Student: The target is a helix-turn-helix domain-containing protein from Mycobacteriaceae: MVTYERVWDALTTTPAEADELHARSQLLHALTSLVHTRGWSVEEAARHLHLTAVRTELLIAGDINAFSLDELRALDDLTRTPGG

The starting binder is a nanobody: QVQLVESGGGLVQAGGSLRLSCAASGSVSSSDIMGWYRQAPGKQRELVAAIISPRNILYADSVKGRFTISRDNAKNTVYLQMNSLKPGDTAVYYCNLLQLVGGRWQAYWGQGTQVTVSS

Predicted structure:
């Protein structure tokens, strides 16, 4: 019987894929938690994150496949900008 | 102990649709992760789709927009709706369940169901 420490190791074929999905999952979770904590509507989140309404709904729904690692990093950077 | 039974495979013409079902029995929880993998002859088994949580659904790039995974927790059953099928989708499709036990993820696999897409 095969067991795994990270779920991503079970869901992927290479450690590189697992590492990437783990990173995307963490960033996506941070972003969805931020939207929830701020109480943003879809329209408000779309405006703050510079996304379309459709893309914002995908983000809030937690669709890990809708966003690349680079896109999630850019969104995370946007939420951390001091002037914002 | 978990047992998985797939159904719904078969022969279909390109452009057609199939719906796969996988019923889980035994010690199954709604928090267990269920998904579908496939393996074509001479290739490694690959993830097709997984429901990690209600808000975290993973699809392989090759099936996005064509396949939809869903789950009925009351029946402990996962489904794969496969539309716009292509010959490249030909494979044995395996149901998978991942269960967190003692801090580690334990995998269970079905026996597989053949999907053959003719041109």

How does it sit?

Tutor: All structures and binding outcomes here are computed, not measured. Numbering runs sequentially along each chain. The binder's CDR3 follows the target's N-terminus, with W105 and A107 making backbone hydrogen bonds to target Y4 and V2. Binder Y37, I52 and L98 gather around target L11, on a helix. Each step mutates the best design so far, the incumbent.

Student: Does binding rise after L58→D in CDR2 and L98→I in CDR3?

Tutor: No, predicted binding falls. Binder L58 originally grazes target W8, L21, I64 and N65, while L98 rests against target A10 and L11. The variant has no reliable pose, so contacts cannot explain the loss or apportion blame.

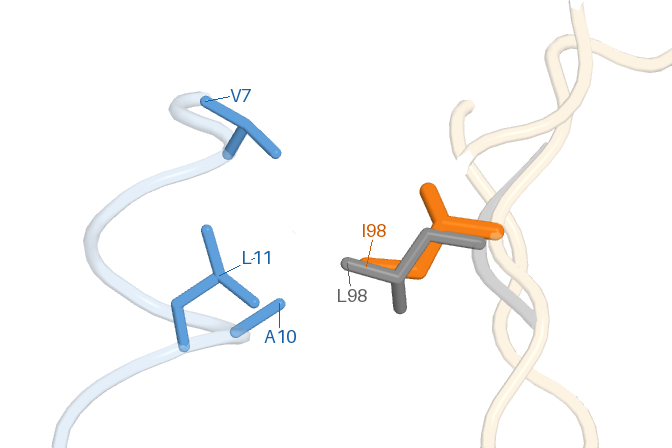
L98→I near target V7, A10 and L11, overlaid on the earlier pose, with the old side chain gray, the new orange and the target blue. Dashes in these pictures mark polar contacts in a single prediction; the discussion ignores those that don't recur across predictions.

Student: How does Y59→R in CDR2 affect the bound state?

Tutor: The modelled bound state is stabilised, and R59 joins the incumbent. Tyrosine only brushes target N65 and arginine finds no consistent partner, so the contacts leave this gain unexplained.

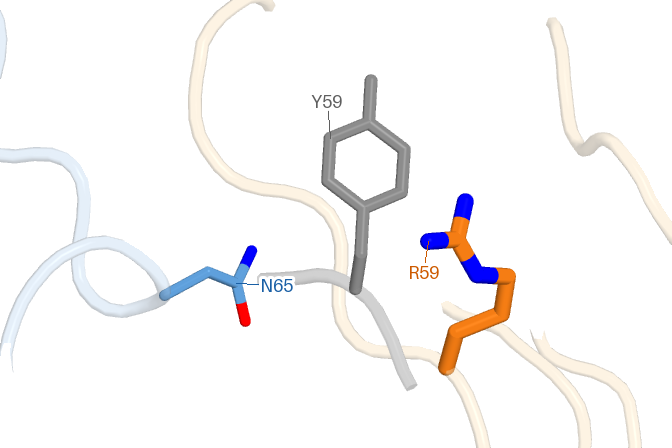
Y59→R beside target N65.

Student: What would you expect from G103→S and R104→K in CDR3?

Tutor: Expect roughly unchanged binding, so neither is kept. Position 103 skims target E5 either way. Lysine gives up arginine's hydrogen bonds to target T3 for a salt bridge with E5, possibly an even trade.

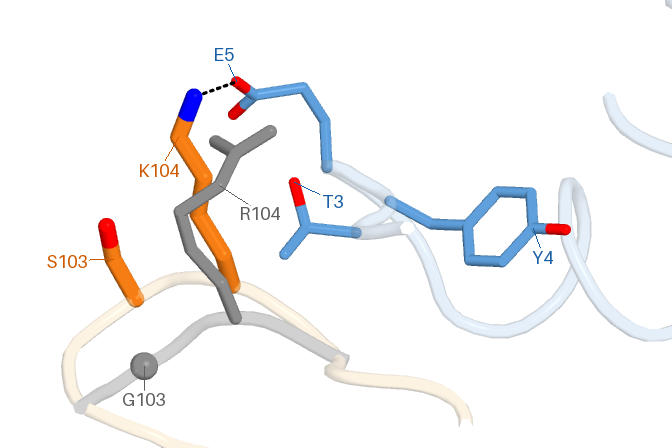
G103→S and R104→K near target T3, Y4 and E5.

Student: Tell me whether R55→I in CDR2 improves affinity.

Tutor: No, predicted affinity is steady, and the incumbent stays. Arginine hardly reaches target A61 and D63. Isoleucine settles against D63, but a hydrocarbon probably gains little beside a carboxylate.

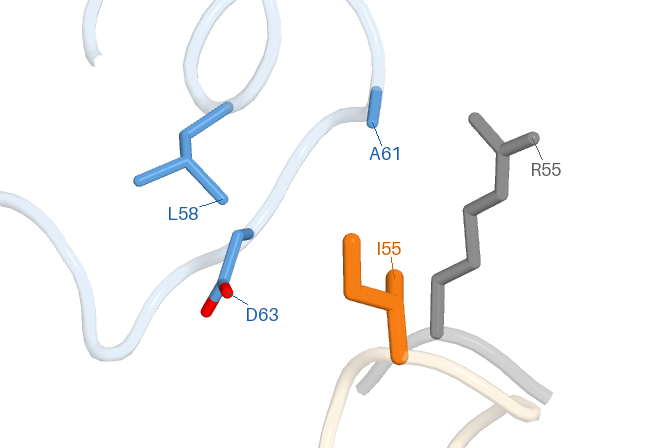
R55→I near target L58, A61 and D63.

Student: Is binding impaired by R104→Q?

Tutor: Yes, it is predicted to be impaired. Glutamine loses the hydrogen bonds to target T3 and only grazes T3, Y4 and E5, although binder W105 gains packing against Y4. Unlike lysine, it has no charge for a compensating salt bridge, which may explain the difference.

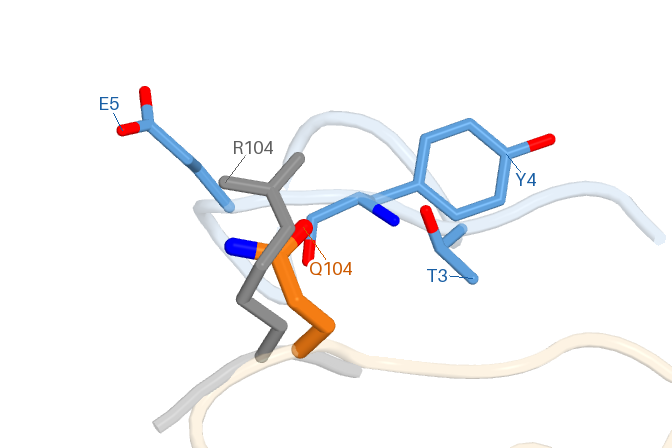
R104→Q near target T3, Y4 and E5.

Student: Does binding rise after I33→V in CDR1 with R55→H?

Tutor: Yes, predicted binding rises, and both carry forward. V33 packs against target V7, which isoleucine only brushes, and H55 meets target T32.

CDR2 also rearranges. Binder N56 swaps hydrogen bonds to the backbone of target G62 and I64 for bonding to S25. Binder I57 loses its bond to target N65 but gains a backbone pairing with G62 and packing against D63. Neither mutation can be credited alone.

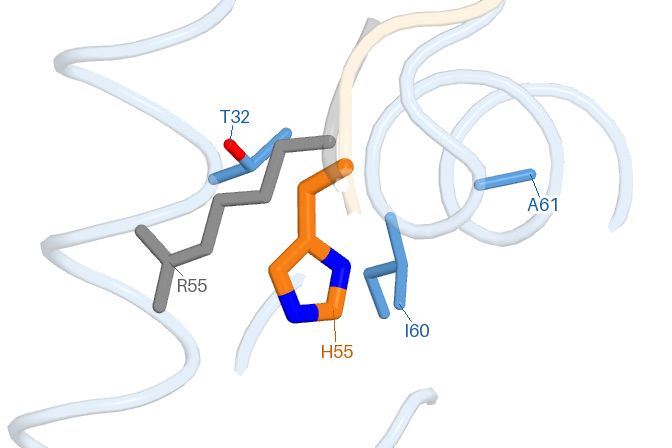
R55→H near target T32, I60 and A61, with the old binder overlaid on the new pose.

Student: How would you characterise the impact of L58→H?

Tutor: The modelled bound state is greatly destabilised. Leucine nestles among target L11, L21 and I64. Histidine instead lies against target W8 and hydrogen-bonds to N65, while binder A50 picks up L11. A polar ring seems a poor substitute on this hydrophobic patch.

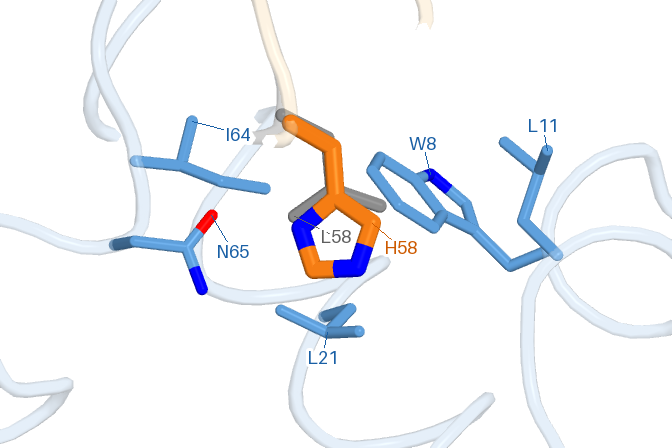
L58→H among target W8, L11, L21, I64 and N65.

Student: What should I expect from N56→S with L58→M?

Tutor: Expect weaker binding, likely. Serine still touches target I64 but loses the hydrogen bonds to S25, while methionine keeps leucine's partners. Either serine's shorter reach or methionine's flexibility could be responsible.

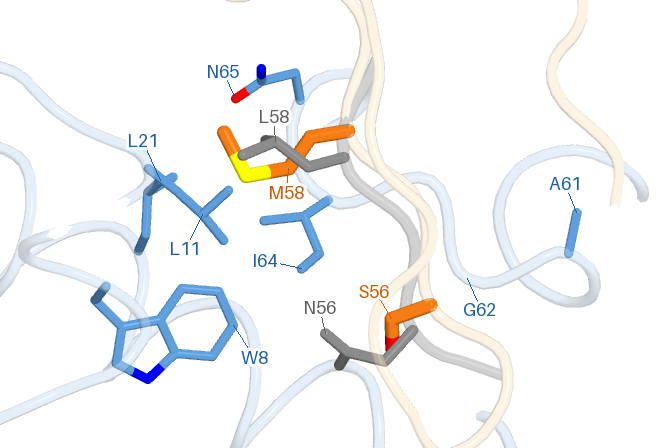
N56→S and L58→M near target W8, L11, L21 and I64.

Student: Does N56→L improve affinity?

Tutor: Yes, predicted affinity improves, and L56 enters the incumbent. Asparagine hydrogen-bonds to target S25 and touches I64; leucine packs against both and adds W8 and L28. Burying these largely nonpolar surfaces apparently outweighs the lost hydrogen bonds.

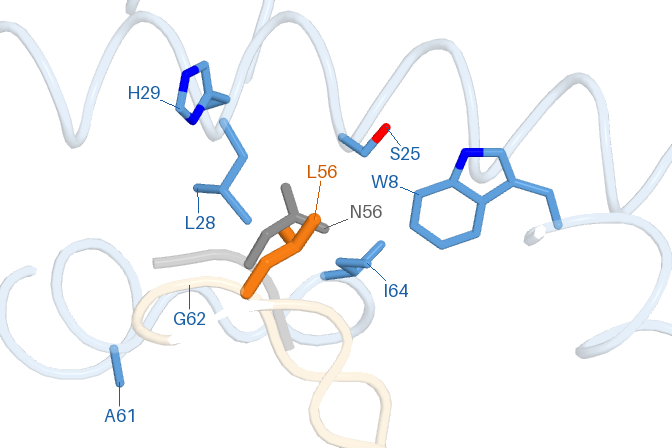
N56→L among target W8, S25, L28 and I64.

Student: Is binding impaired by R59→E?

Tutor: Yes, severely, in the prediction. In this incumbent, R59 forms a salt bridge with target D63. Glutamate keeps the backbone hydrogen bond to target N65 but puts a negative charge beside D63, and binder I57 loses its packing there. Repulsion is a likely cause.

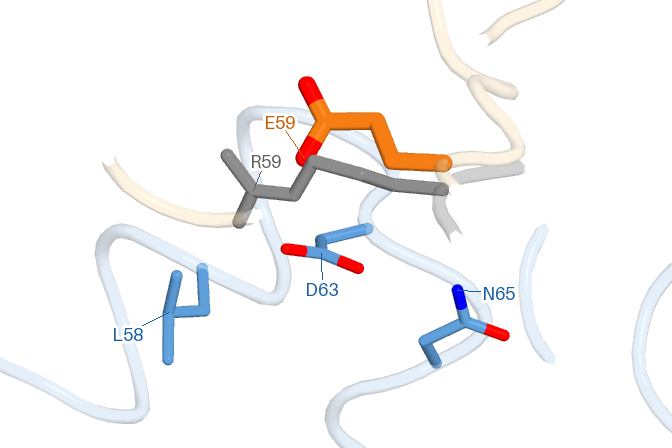
R59→E near target L58, D63 and N65.

Student: Does binding rise after I52→W in CDR2?

Tutor: No, computed binding falls sharply. Isoleucine fits against target W8 and L11, whereas tryptophan contacts V7 and W8. Binder L56 loses target W8, and I57 loses target D63, suggesting that the bulky ring displaces its neighbours.

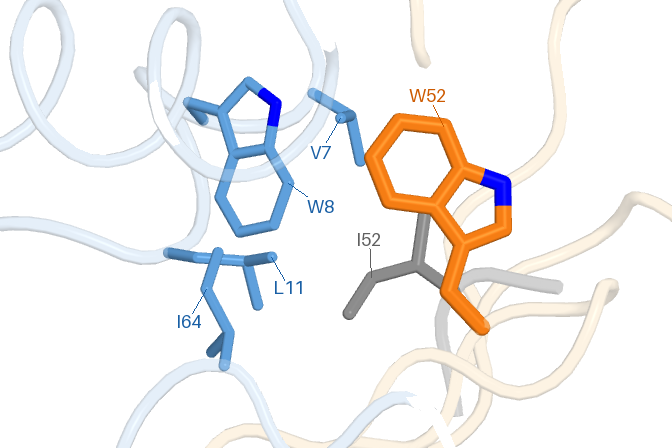
I52→W among target V7, W8, L11 and I64.

Student: What do R104→H and W105→S do to the bound state?

Tutor: It is strongly destabilised in the model. Histidine touches target T3 without arginine's hydrogen bonds. Serine retains the backbone bond to target Y4 but loses tryptophan's broad cover of Y4, R6 and V7. Both losses plausibly matter, and this step cannot separate them.

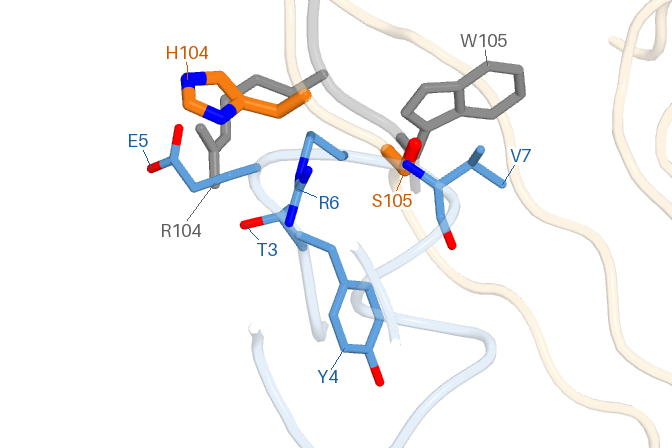
R104→H and W105→S along target T3 to V7.

Student: What would you expect from I57→A with L98→F?

Tutor: Expect much weaker binding. Alanine keeps the backbone bonds to target G62 and I64 but no longer packs against D63. Phenylalanine adds target V7 to leucine's A10 and L11. Lost packing at 57 or crowding at 98 could each contribute.

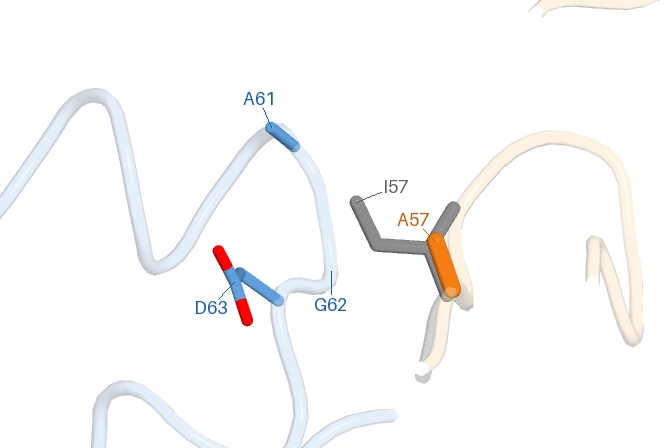
I57→A beside target A61, G62 and D63.

Student: With L56 now present, does L58→H improve affinity?

Tutor: No, predicted affinity drops. Histidine retains target L21 and I64 this time, adding W8 and a hydrogen bond to N65. However, it leaves L11, and binder L56 loses target L28. Again, the polar bond seems insufficient compensation.

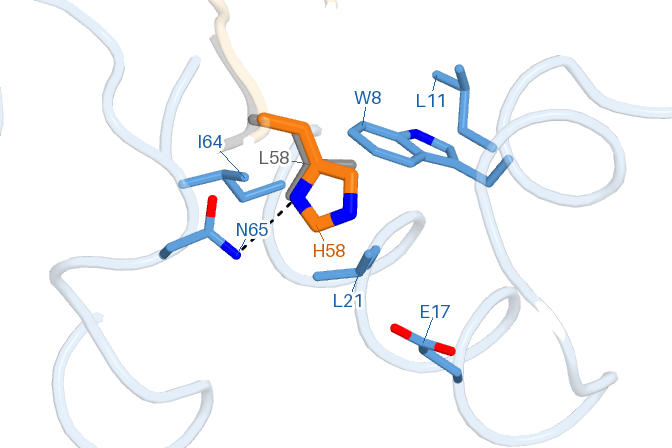
L58→H near target W8, L11, L21, I64 and N65.

Student: Is binding impaired by R59→F?

Tutor: Yes, modelled binding is impaired. The backbone bond to target N65 survives, but target D63 loses both the salt bridge and its contact with binder I57. Removing the positive charge costs less than reversing it, which fits an electrostatic role in this pose.

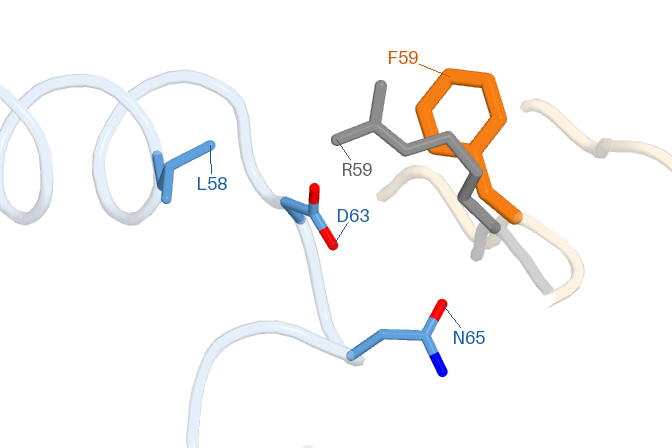
R59→F near target L58, D63 and N65.

Student: Does binding rise after I57→K with L58→Y?

Tutor: No, predicted binding stays flat, and the incumbent remains. Lysine preserves isoleucine's backbone bonds and packing against target D63. Tyrosine keeps target L21 and I64, exchanging L11 for W8 and N65.

Elsewhere, binder L47 picks up target L11, Y37 shifts its hydrogen bond from target A10 to L11, I52 replaces V33 on target V7, and L56 loses target L28. These gains and losses may cancel.

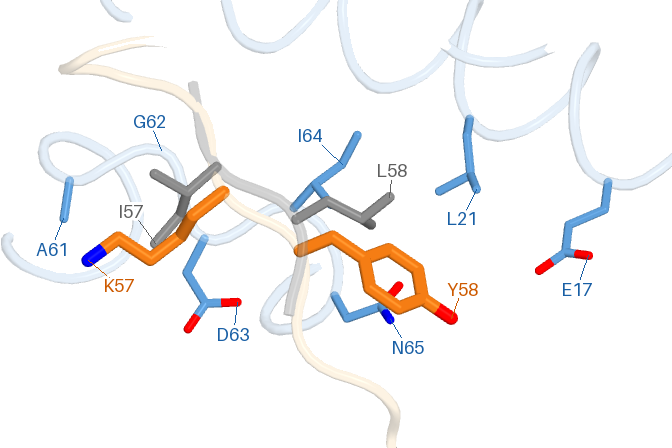
I57→K and L58→Y near target L21, G62, D63, I64 and N65.

Student: How does R104→K alone affect the bound state?

Tutor: Its predicted stability is essentially unaltered, so arginine stays. Lysine again trades the hydrogen bonds to target T3 for a salt bridge with E5, and binder A107 gains a backbone bond to target V2. Either long, positive side chain seems to serve.

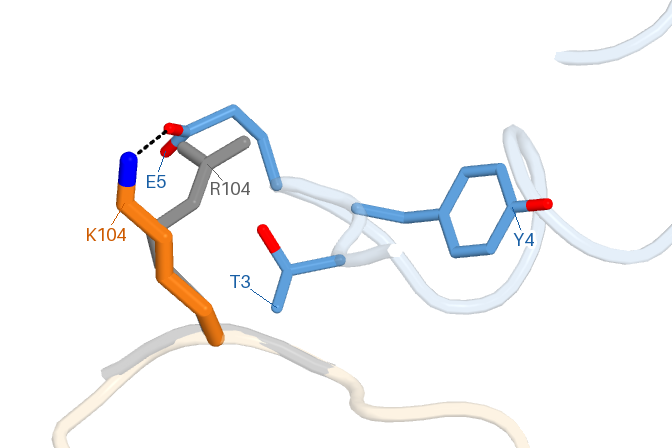
R104→K near target T3, Y4 and E5.

Student: Which design is best overall?

Tutor: The incumbent carrying I33→V, R55→H, N56→L and Y59→R: QVQLVESGGGLVQAGGSLRLSCAASGSVSSSDVMGWYRQAPGKQRELVAAIISPHLILRADSVKGRFTISRDNAKNTVYLQMNSLKPGDTAVYYCNLLQLVGGRWQAYWGQGTQVTVSS

It is predicted to bind far better than the starting design, with moderate confidence in the modelled interface.

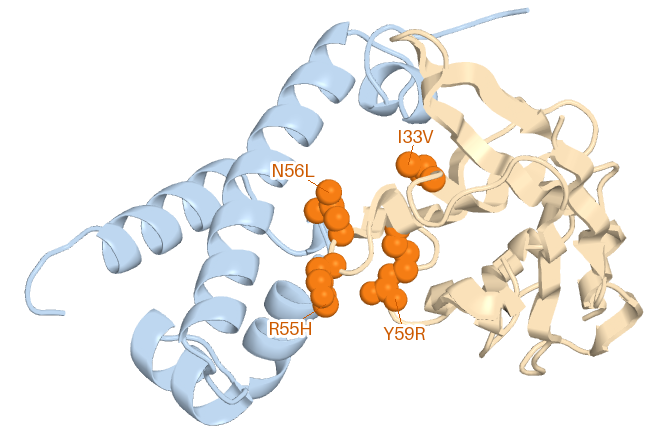
The final complex, with the target pale blue, the binder pale orange and the mutated side chains as orange spheres.

Student: What does this target want from a binder?

Tutor: The predictions favor medium-sized hydrophobic side chains in CDR2, where I52, L56 and L58 cover target W8, L11, L21, L28 and I64. Binder position 57 pairs its backbone with target G62 and I64, and a positive residue at 59 complements target D63.

Toward the target's N-terminus, the favored design sets V33 against target V7, Y37 against A10, and L98 against A10 and L11. It also keeps tryptophan at 105 over target Y4, R6 and V7, with either arginine or lysine suiting 104.

The predictions argue against tryptophan at 52, histidine at 58, glutamine at 104, and phenylalanine or especially glutamate at 59. Shrinking 57 or 105 and replacing L98 also look risky, though that evidence comes only from paired mutations.